Engineer: The target is large ribosomal subunit protein bL21: MYAIIESGGKQYKVQEGSAINVEKLDAEVGTTVEISKVLLVGNDGKVTVGTPVVEGSKVVAKILEHGKAKKVIAFRYKPKKHVRVKKGHRQPYTKIAIESISI

The starting nanobody, numbered sequentially along its chain, is: EVQLVESGGRLVRTGGSLRLSCAASGRTDSIDQMGWFRQAPGKEREVVAAIFGGGGTTWHADFVKGRFTISRDNAKNTVYLQMNSLKPEDTAVYYCAAADEREGGSLYDYWGQGTQVTVSS

Predicted complex (target, then binder):
């Protein structure tokens, strides 16, 4: 069984026992959160599609850690001045473990 | 392709201990998450424990917390489940599973054949 969830304006495919990095959540490591924005549930070839969410469903997840994604370095070439602009950016994330998916 | 082979399942008495092993082989360079699942006869398969990322962050289901411990030896591509204080309700086939980061990373796409654990009264 898997689900498509929405968190922080992004969508994620999840399964019980897996972990994903989501947009940072304001929750303490070791606590659980409930995600009610469940857009789809797939189980044994049967797909339940939300309109827009699958009512009565939820995903329970545990906060494992908070961090920042690997640095993304963007080079901006300015031909007239031959200036290189190096800008590092690391997207904050929260790693969550999927404890249960219920419908 | 990734192949997973479980071993160590056997008959033990209530209160006993057992260590399961899962050896991964094949294209394991992008395997980022591994877990143990179990299925008792007539029941749905359920997640027992998982280990994530190179740092080895672990998660355990509440029904095994304090009794089972997942661990990993990255040099051997092997994941273990140390099972202590075993109860008759722990009787099940235990499966190892792996998620390949390049295949989406969030689904367990590779499964072993399972190893039978039987806990007698």
């Amino acid at each position: 069984m898997y689900a498509i969830i929405e968190s922080g304006g992004k969508q994620y495919k999840v399964q019980e026992g897996s972990a994903i990095n989501v947009e940072k959540l304001d929750a303490e490591v070791g606590t659980t959160v409930e995600i009610s924005k469940v857009l789809l549930v797939g189980n044994d070839g049967k797909v339940t599609v939300g309109t827009p969410v699958v009512e009565g469903s939820k995903v329970v997840a545990k906060i494992l850690e908070h961090g920042k994604a690997k640095k993304v370095i963007a080079f901006r070439y300015k031909p007239k001045k031959h200036v290189r602009v190096k800008k590092g950016h690391r997207q904050p994330y929260t790693k969550i473990a999927i404890e249960s998916i219920s419908i | 392709e990734v192949q997973l082979v479980e071993s160590g399942g056997r008959l033990v008495r209530t209160g006993g201990s057992l260590r399961l092993s899962c050896a991964a082989s094949g294209r394991t360079d992008s395997i980022d998450q591994m877990g143990w699942f179990r299925q008792a006869p007539g029941k749905e398969r359920e997640v027992v424990a998982a280990i994530f990322g190179g740092g080895g962050t672990t998660w355990h289901a509440d029904f095994v917390k304090g009794r089972f411990t997942i661990s990993r030896d990255n040099a051997k591509n092997t994941v273990y489940l140390q099972m202590n204080s075993l109860k008759p309700e722990d009787t099940a086939v235990y499966y190892c599973a792996a998620a390949d980061e390049r295949e989406g990373g969030s689904l367990y796409d590779y499964w072993g054949q399972g190893t039978q654990v039987t806990v007698s009264s």

Analyst: Every structure and outcome here is a prediction, and none rests on a binding measurement.

Engineer: How does F52Y+S106A, in the binder's CDR2 and CDR3 loops, fare?

Analyst: The calculation disfavors it, so the starting design remains the template. Tyr52 hydrogen bonds to the backbone of target Gly17 but lacks Phe52's packing against target Ala97. Ala106 has no hydroxyl and loses serine's hydrogen bond to the backbone of target Lys13. Either substitution could be responsible.

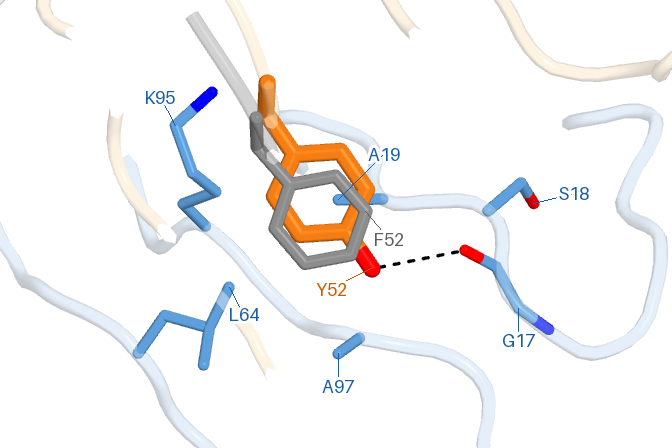
F52Y near target Gly17, Leu64 and Ala97, with the old side chain gray, the new one orange and target residues blue. The close-ups each come from a single predicted structure, whose polar contacts are dashed; only those that persist from model to model count as bonds in the text.

Engineer: What about A50V+L107I, in the same loops?

Analyst: It is strongly disfavored. In the template, binder Ala50 just grazes target Gly17, and binder Leu107 rests against target Lys13 and Gln15. Both replacements branch close to the backbone, but the design has no reliable predicted pose, so neither can be singled out.

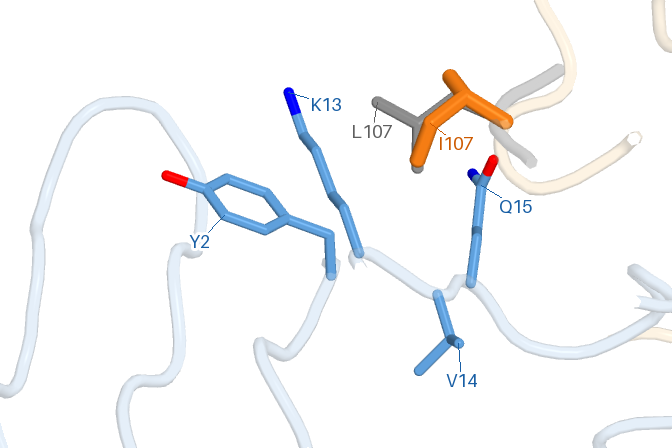
L107I beside target Lys13, Val14 and Gln15.

Engineer: And Y108F, which removes a hydroxyl in CDR3?

Analyst: The calculation strongly disfavors it. Binder Tyr108 lies against target Gln15, Gly17 and Ser18, and its side chain hydrogen bonds to the Gly17 backbone. With phenylalanine the binder cannot be placed with confidence, which suggests that the hydroxyl helps anchor the loop.

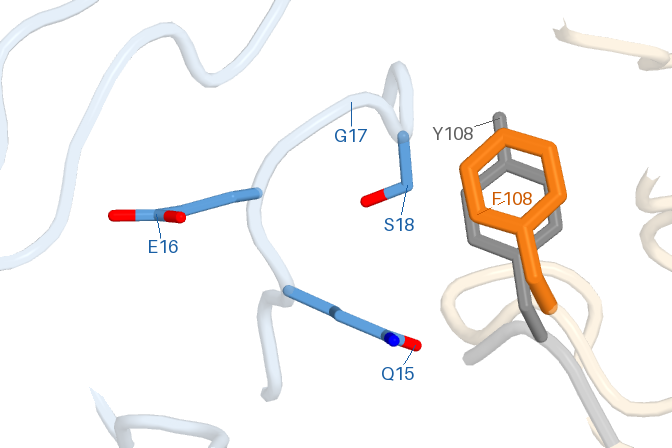
Y108F with target Gln15, Gly17 and Ser18.

Engineer: What does L107V do in CDR3?

Analyst: The calculation has no real preference, and the template keeps leucine. Valine meets the same target residues, Lys13 and Gln15, although binder Tyr108 stops packing against that glutamine. A shorter aliphatic side chain apparently suffices to cover their hydrocarbon portions.

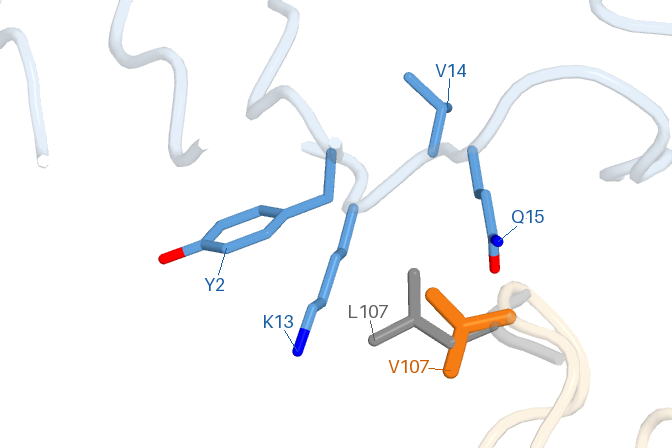
L107V next to target Lys13 and Gln15.

Engineer: How about Q33E+W59H, in CDR1 and CDR2?

Analyst: This pair is heavily disfavored. Binder Gln33 hydrogen bonds to the backbone of target Ala19, while binder Trp59 covers target Ala97 and Glu99 and hydrogen bonds to the latter. Glutamate lacks glutamine's donor group and histidine offers a smaller ring. Either might matter, but there is no trustworthy pose to inspect.

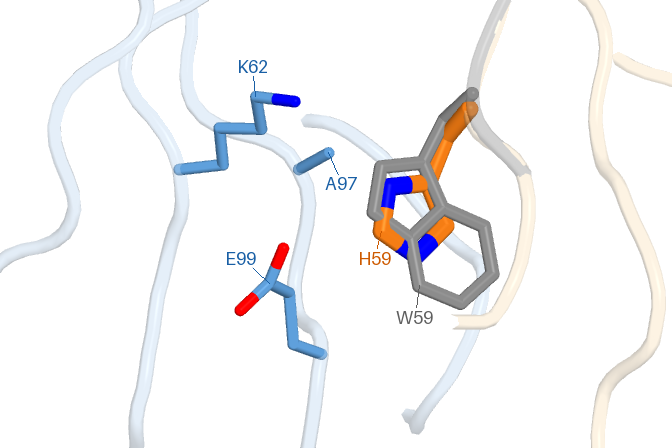
W59H laid onto the earlier design's pose, near target Lys62, Ala97 and Glu99.

Engineer: What happens with G104Y+G105S, replacing adjacent CDR3 glycines?

Analyst: It is favored and becomes the template. Neither glycine has a stable contact with the target. Tyr104 now lies against target Lys10 and Tyr12 and makes a backbone-to-backbone hydrogen bond with Lys13, while Ser105 brushes target Lys13 and Ile20. Binder Ser106 switches to bonding target Lys13 through its own backbone, and its side chain bonds to target Ser18. Added packing and a stiffer loop along this target strand may both help, though the credit belongs to the pair.

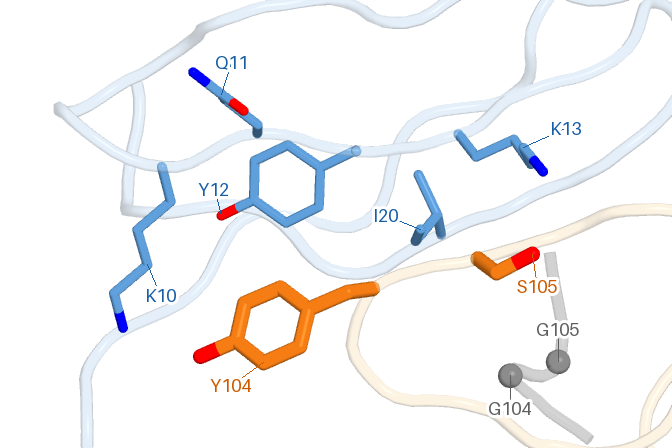
G104Y+G105S with the old binder laid onto the new pose, near target Lys10, Tyr12, Lys13 and Ile20.

Engineer: And S106A by itself, in this CDR3?

Analyst: The calculation favors it, so Ala106 joins the template. The side-chain hydrogen bond to target Ser18 goes, but the backbone bonds to target Lys13 and Ser18 remain, as does packing against Ile20. Perhaps the hydroxyl does not repay the cost of shedding water, and a methyl better suits the neighboring isoleucine.

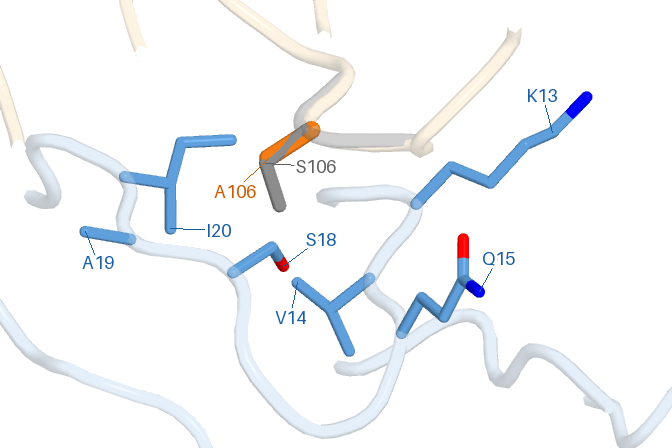
S106A among target Lys13, Ser18 and Ile20.

Engineer: What comes of F52M in CDR2?

Analyst: It is disfavored. Binder Phe52 spans target Ser18, Ala19, Leu64 and Ala97, and the more flexible methionine misses Leu64. Elsewhere, binder Trp59 loses its hydrogen bond to target Glu99, and binder Glu44 nears the similarly charged target Asp44, although binder Asp32 gains a salt bridge to target Lys95. No single change clearly accounts for the result.

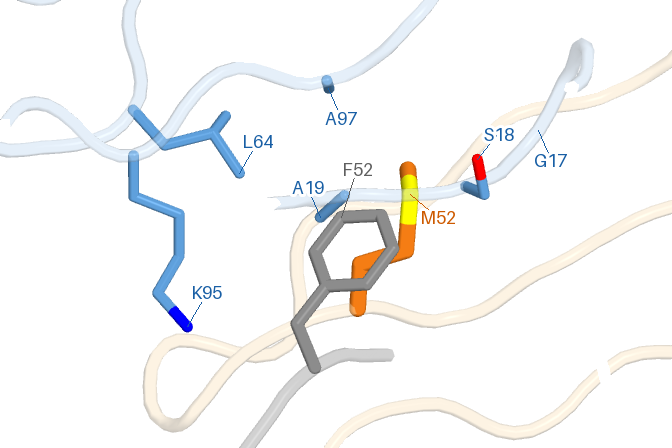
F52M facing target Ser18, Ala19, Leu64 and Ala97.

Engineer: And F52L+W59M, replacing both of those CDR2 aromatics?

Analyst: It comes out about level, and the template stays. Leu52 keeps target Ser18 and Ala19, loses Leu64 and Ala97, and adds a backbone hydrogen bond to target Lys95. Met59 touches target Gly17 and Glu99, without tryptophan's hydrogen bond or Ala97 contact. The gains may offset the losses.

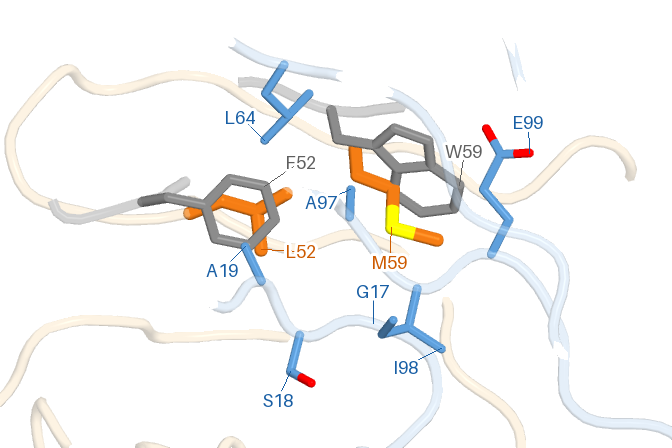
F52L+W59M with target Gly17, Ser18, Ala19 and Glu99.

Engineer: How does F52V compare?

Analyst: It is disfavored by a wide margin. Valine reaches only Ser18 and Ala19 on the target. Leucine's packing is just as limited in the paired design, so that alone is an incomplete explanation. Here binder Tyr108 also loses its packing against target Gly17 and Ser18, suggesting that the short, branched residue unsettles the wider interface.

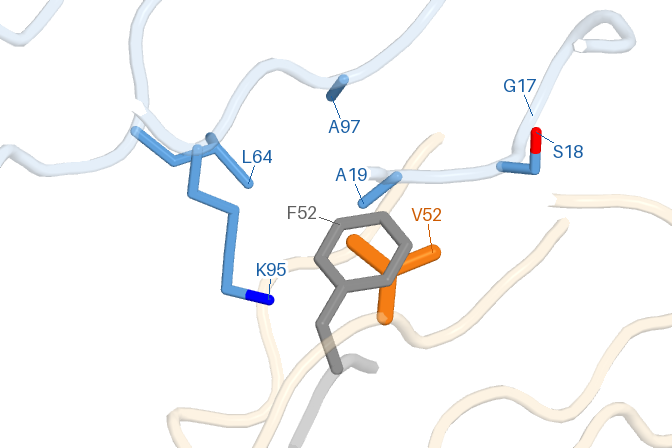
F52V near target Ser18, Ala19, Leu64 and Ala97.

Engineer: What about a ring in CDR3, with L107F?

Analyst: The calculation disfavors it. In this template Leu107 contacts target Lys13 and Val14. Phenylalanine trades Val14 for target Tyr2 and Gln15, and binder Ala106 gains a backbone bond to Gln15. Those additions do not explain the decline, though a rigid ring may fit less comfortably than an aliphatic chain.

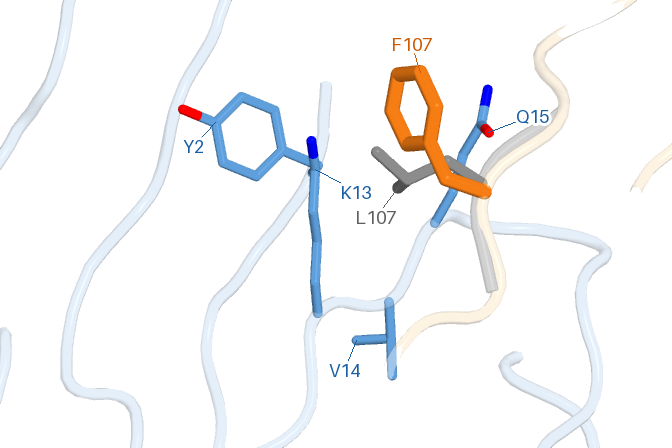
L107F beside target Tyr2, Lys13, Val14 and Gln15.

Engineer: What does G53T do in CDR2?

Analyst: It is strongly disfavored. Binder Gly53 only skims target Lys95, and threonine makes no lasting contact, so the interface offers little explanation. The loop may need a backbone shape that glycine adopts more easily.

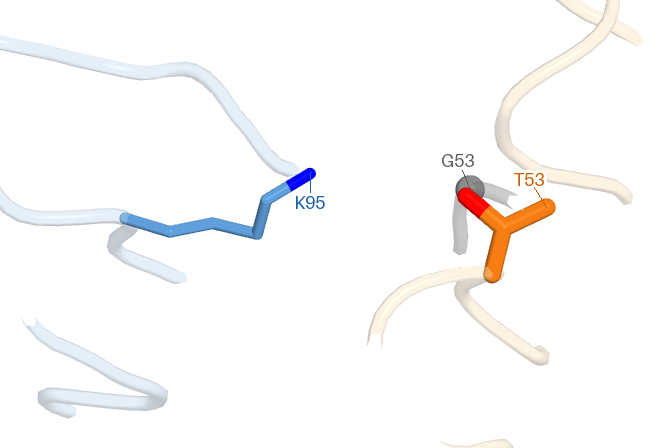
G53T near target Lys95.

Engineer: And S105G+L107E in CDR3?

Analyst: That design is disfavored. Gly105 retains serine's faint contacts, while Glu107 forms a salt bridge with target Lys13 and gives up target Val14. Binder Tyr104 also leaves target Lys10, and binder Trp59 loses its bond to target Glu99. The charge pairing appears insufficient to cover the combined losses.

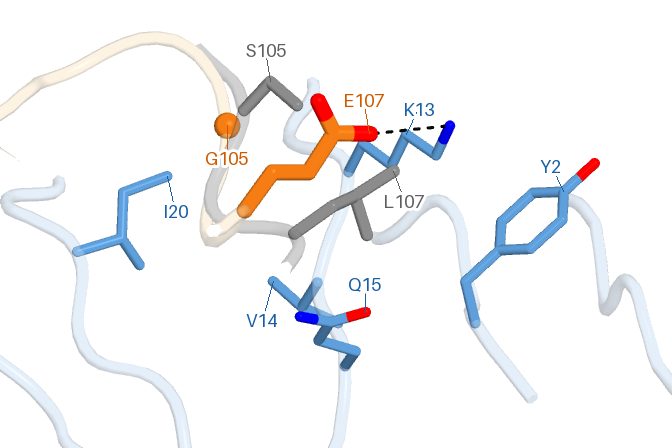
S105G+L107E with target Lys13, Val14 and Ile20.

Engineer: How does Y108A fare in that loop?

Analyst: The calculation heavily disfavors it, and no dependable pose emerges. Alanine removes both the ring that covers target Gln15, Gly17 and Ser18 and the hydroxyl that bonds to Gly17. Together with Y108F, this suggests that the position needs the whole tyrosine.

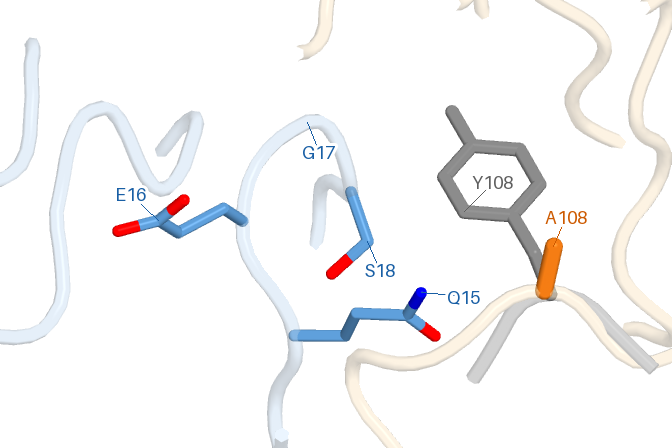
Y108A laid onto the earlier design's pose, beside target Gln15, Gly17 and Ser18.

Engineer: What about S105G alone?

Analyst: It is strongly disfavored. Both residues only graze the target around Lys13 and Ile20, but with glycine, binder Ala106 loses its packing against Ile20. Serine may therefore work by holding the loop in shape. The milder decline of S105G+L107E also cautions against blaming the glutamate in that pair.

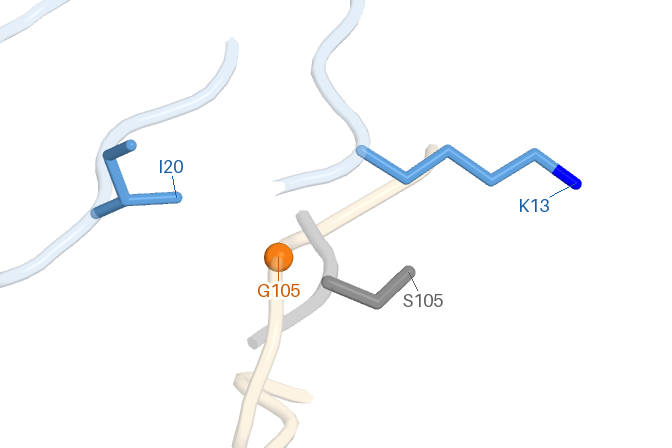
S105G near target Lys13 and Ile20.

Engineer: And Q33V in CDR1?

Analyst: It is disfavored by a large margin. Binder Gln33 rests on target Ser18 and hydrogen bonds to the Ala19 backbone, whereas valine makes only a glancing contact with target Gly17. Binder Trp59 loses its bond to target Glu99 as well. Valine probably lacks both the reach and the polar tip needed here.

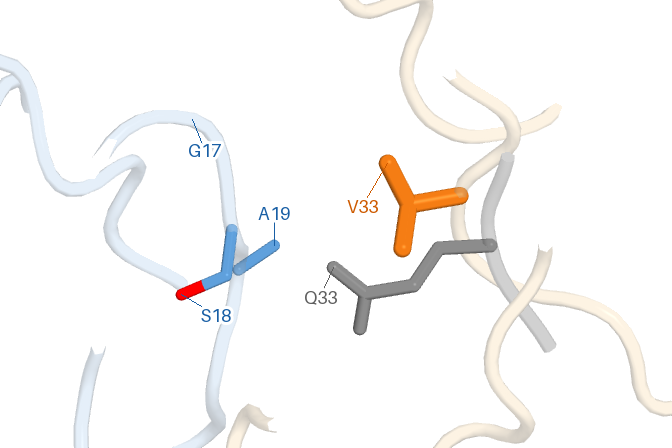
Q33V with target Gly17, Ser18 and Ala19.

Engineer: What happens with A106L in CDR3?

Analyst: The calculation strongly disfavors it. Ala106 sits against target Ile20, with its backbone bonded to target Lys13 and Ser18. Such a close approach probably leaves no room for leucine, although the design's pose is too uncertain to show a clash.

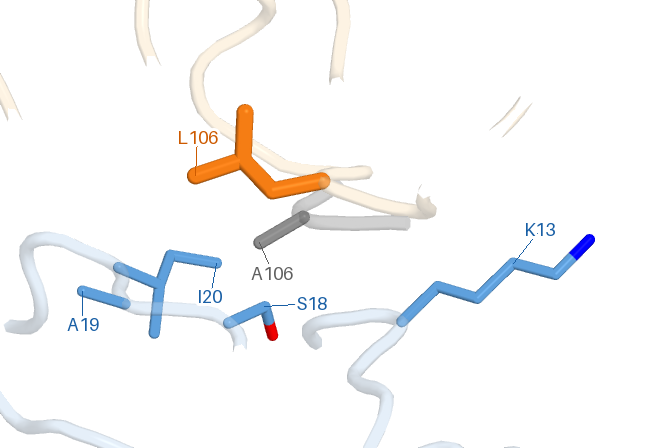
A106L among target Lys13, Ser18 and Ile20.

Engineer: And L107I by itself?

Analyst: It is favored and becomes the template. Isoleucine keeps leucine's contacts with target Lys13 and Val14 and adds Gln15. Its branching may suit an extended backbone beside the target strand, with more reach than valine. This casts suspicion on A50V in the earlier pair, though the template differs.

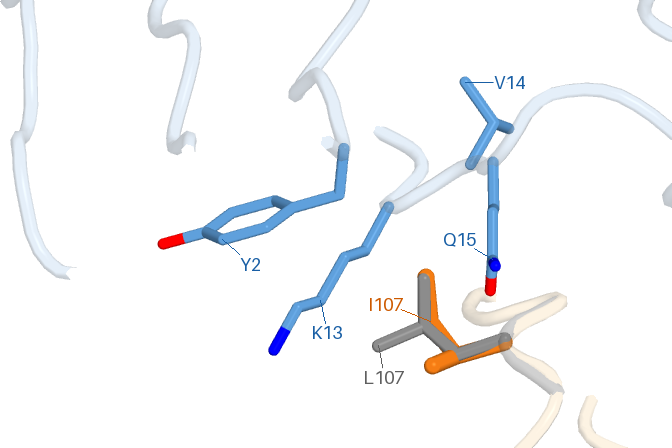
L107I against target Lys13, Val14 and Gln15.

Engineer: Which design is best overall?

Analyst: The one carrying G104Y+G105S+S106A+L107I, which is strongly favored over the start and has a confidently predicted interface: EVQLVESGGRLVRTGGSLRLSCAASGRTDSIDQMGWFRQAPGKEREVVAAIFGGGGTTWHADFVKGRFTISRDNAKNTVYLQMNSLKPEDTAVYYCAAADEREYSAIYDYWGQGTQVTVSS

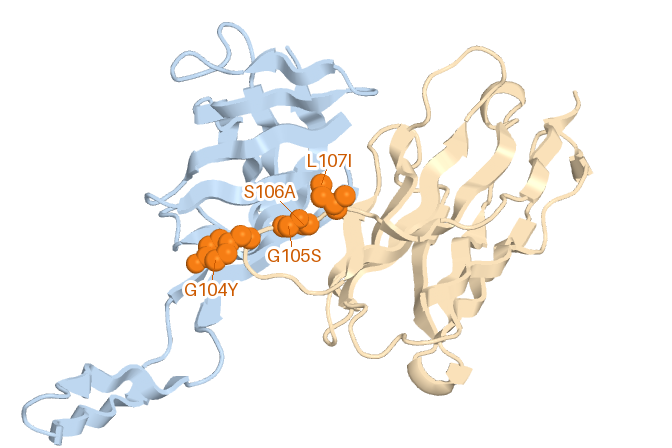
The whole final complex, with the target pale blue, the binder pale orange and side chains that differ from the start as orange spheres.

Engineer: What does this target want from a binder?

Analyst: The predictions favor a CDR3 whose backbone hydrogen bonds along the target strand at Lys13 and Gln15. On the binder, that goes with Tyr104 alongside Ser105, a small alanine at 106, an aliphatic residue at 107, preferably isoleucine, and Tyr108 with its hydroxyl reaching target Gly17.

Outside CDR3, they favor keeping binder Gln33 for its bond to target Ala19, glycine at 53, and sizable hydrophobic residues at 52 and 59, where phenylalanine with tryptophan and leucine with methionine do about equally well. They argue against glycine at 105, bulk at 106, phenylalanine at 107, trimming Tyr108, valine at 33 or 52, methionine at 52 and threonine at 53.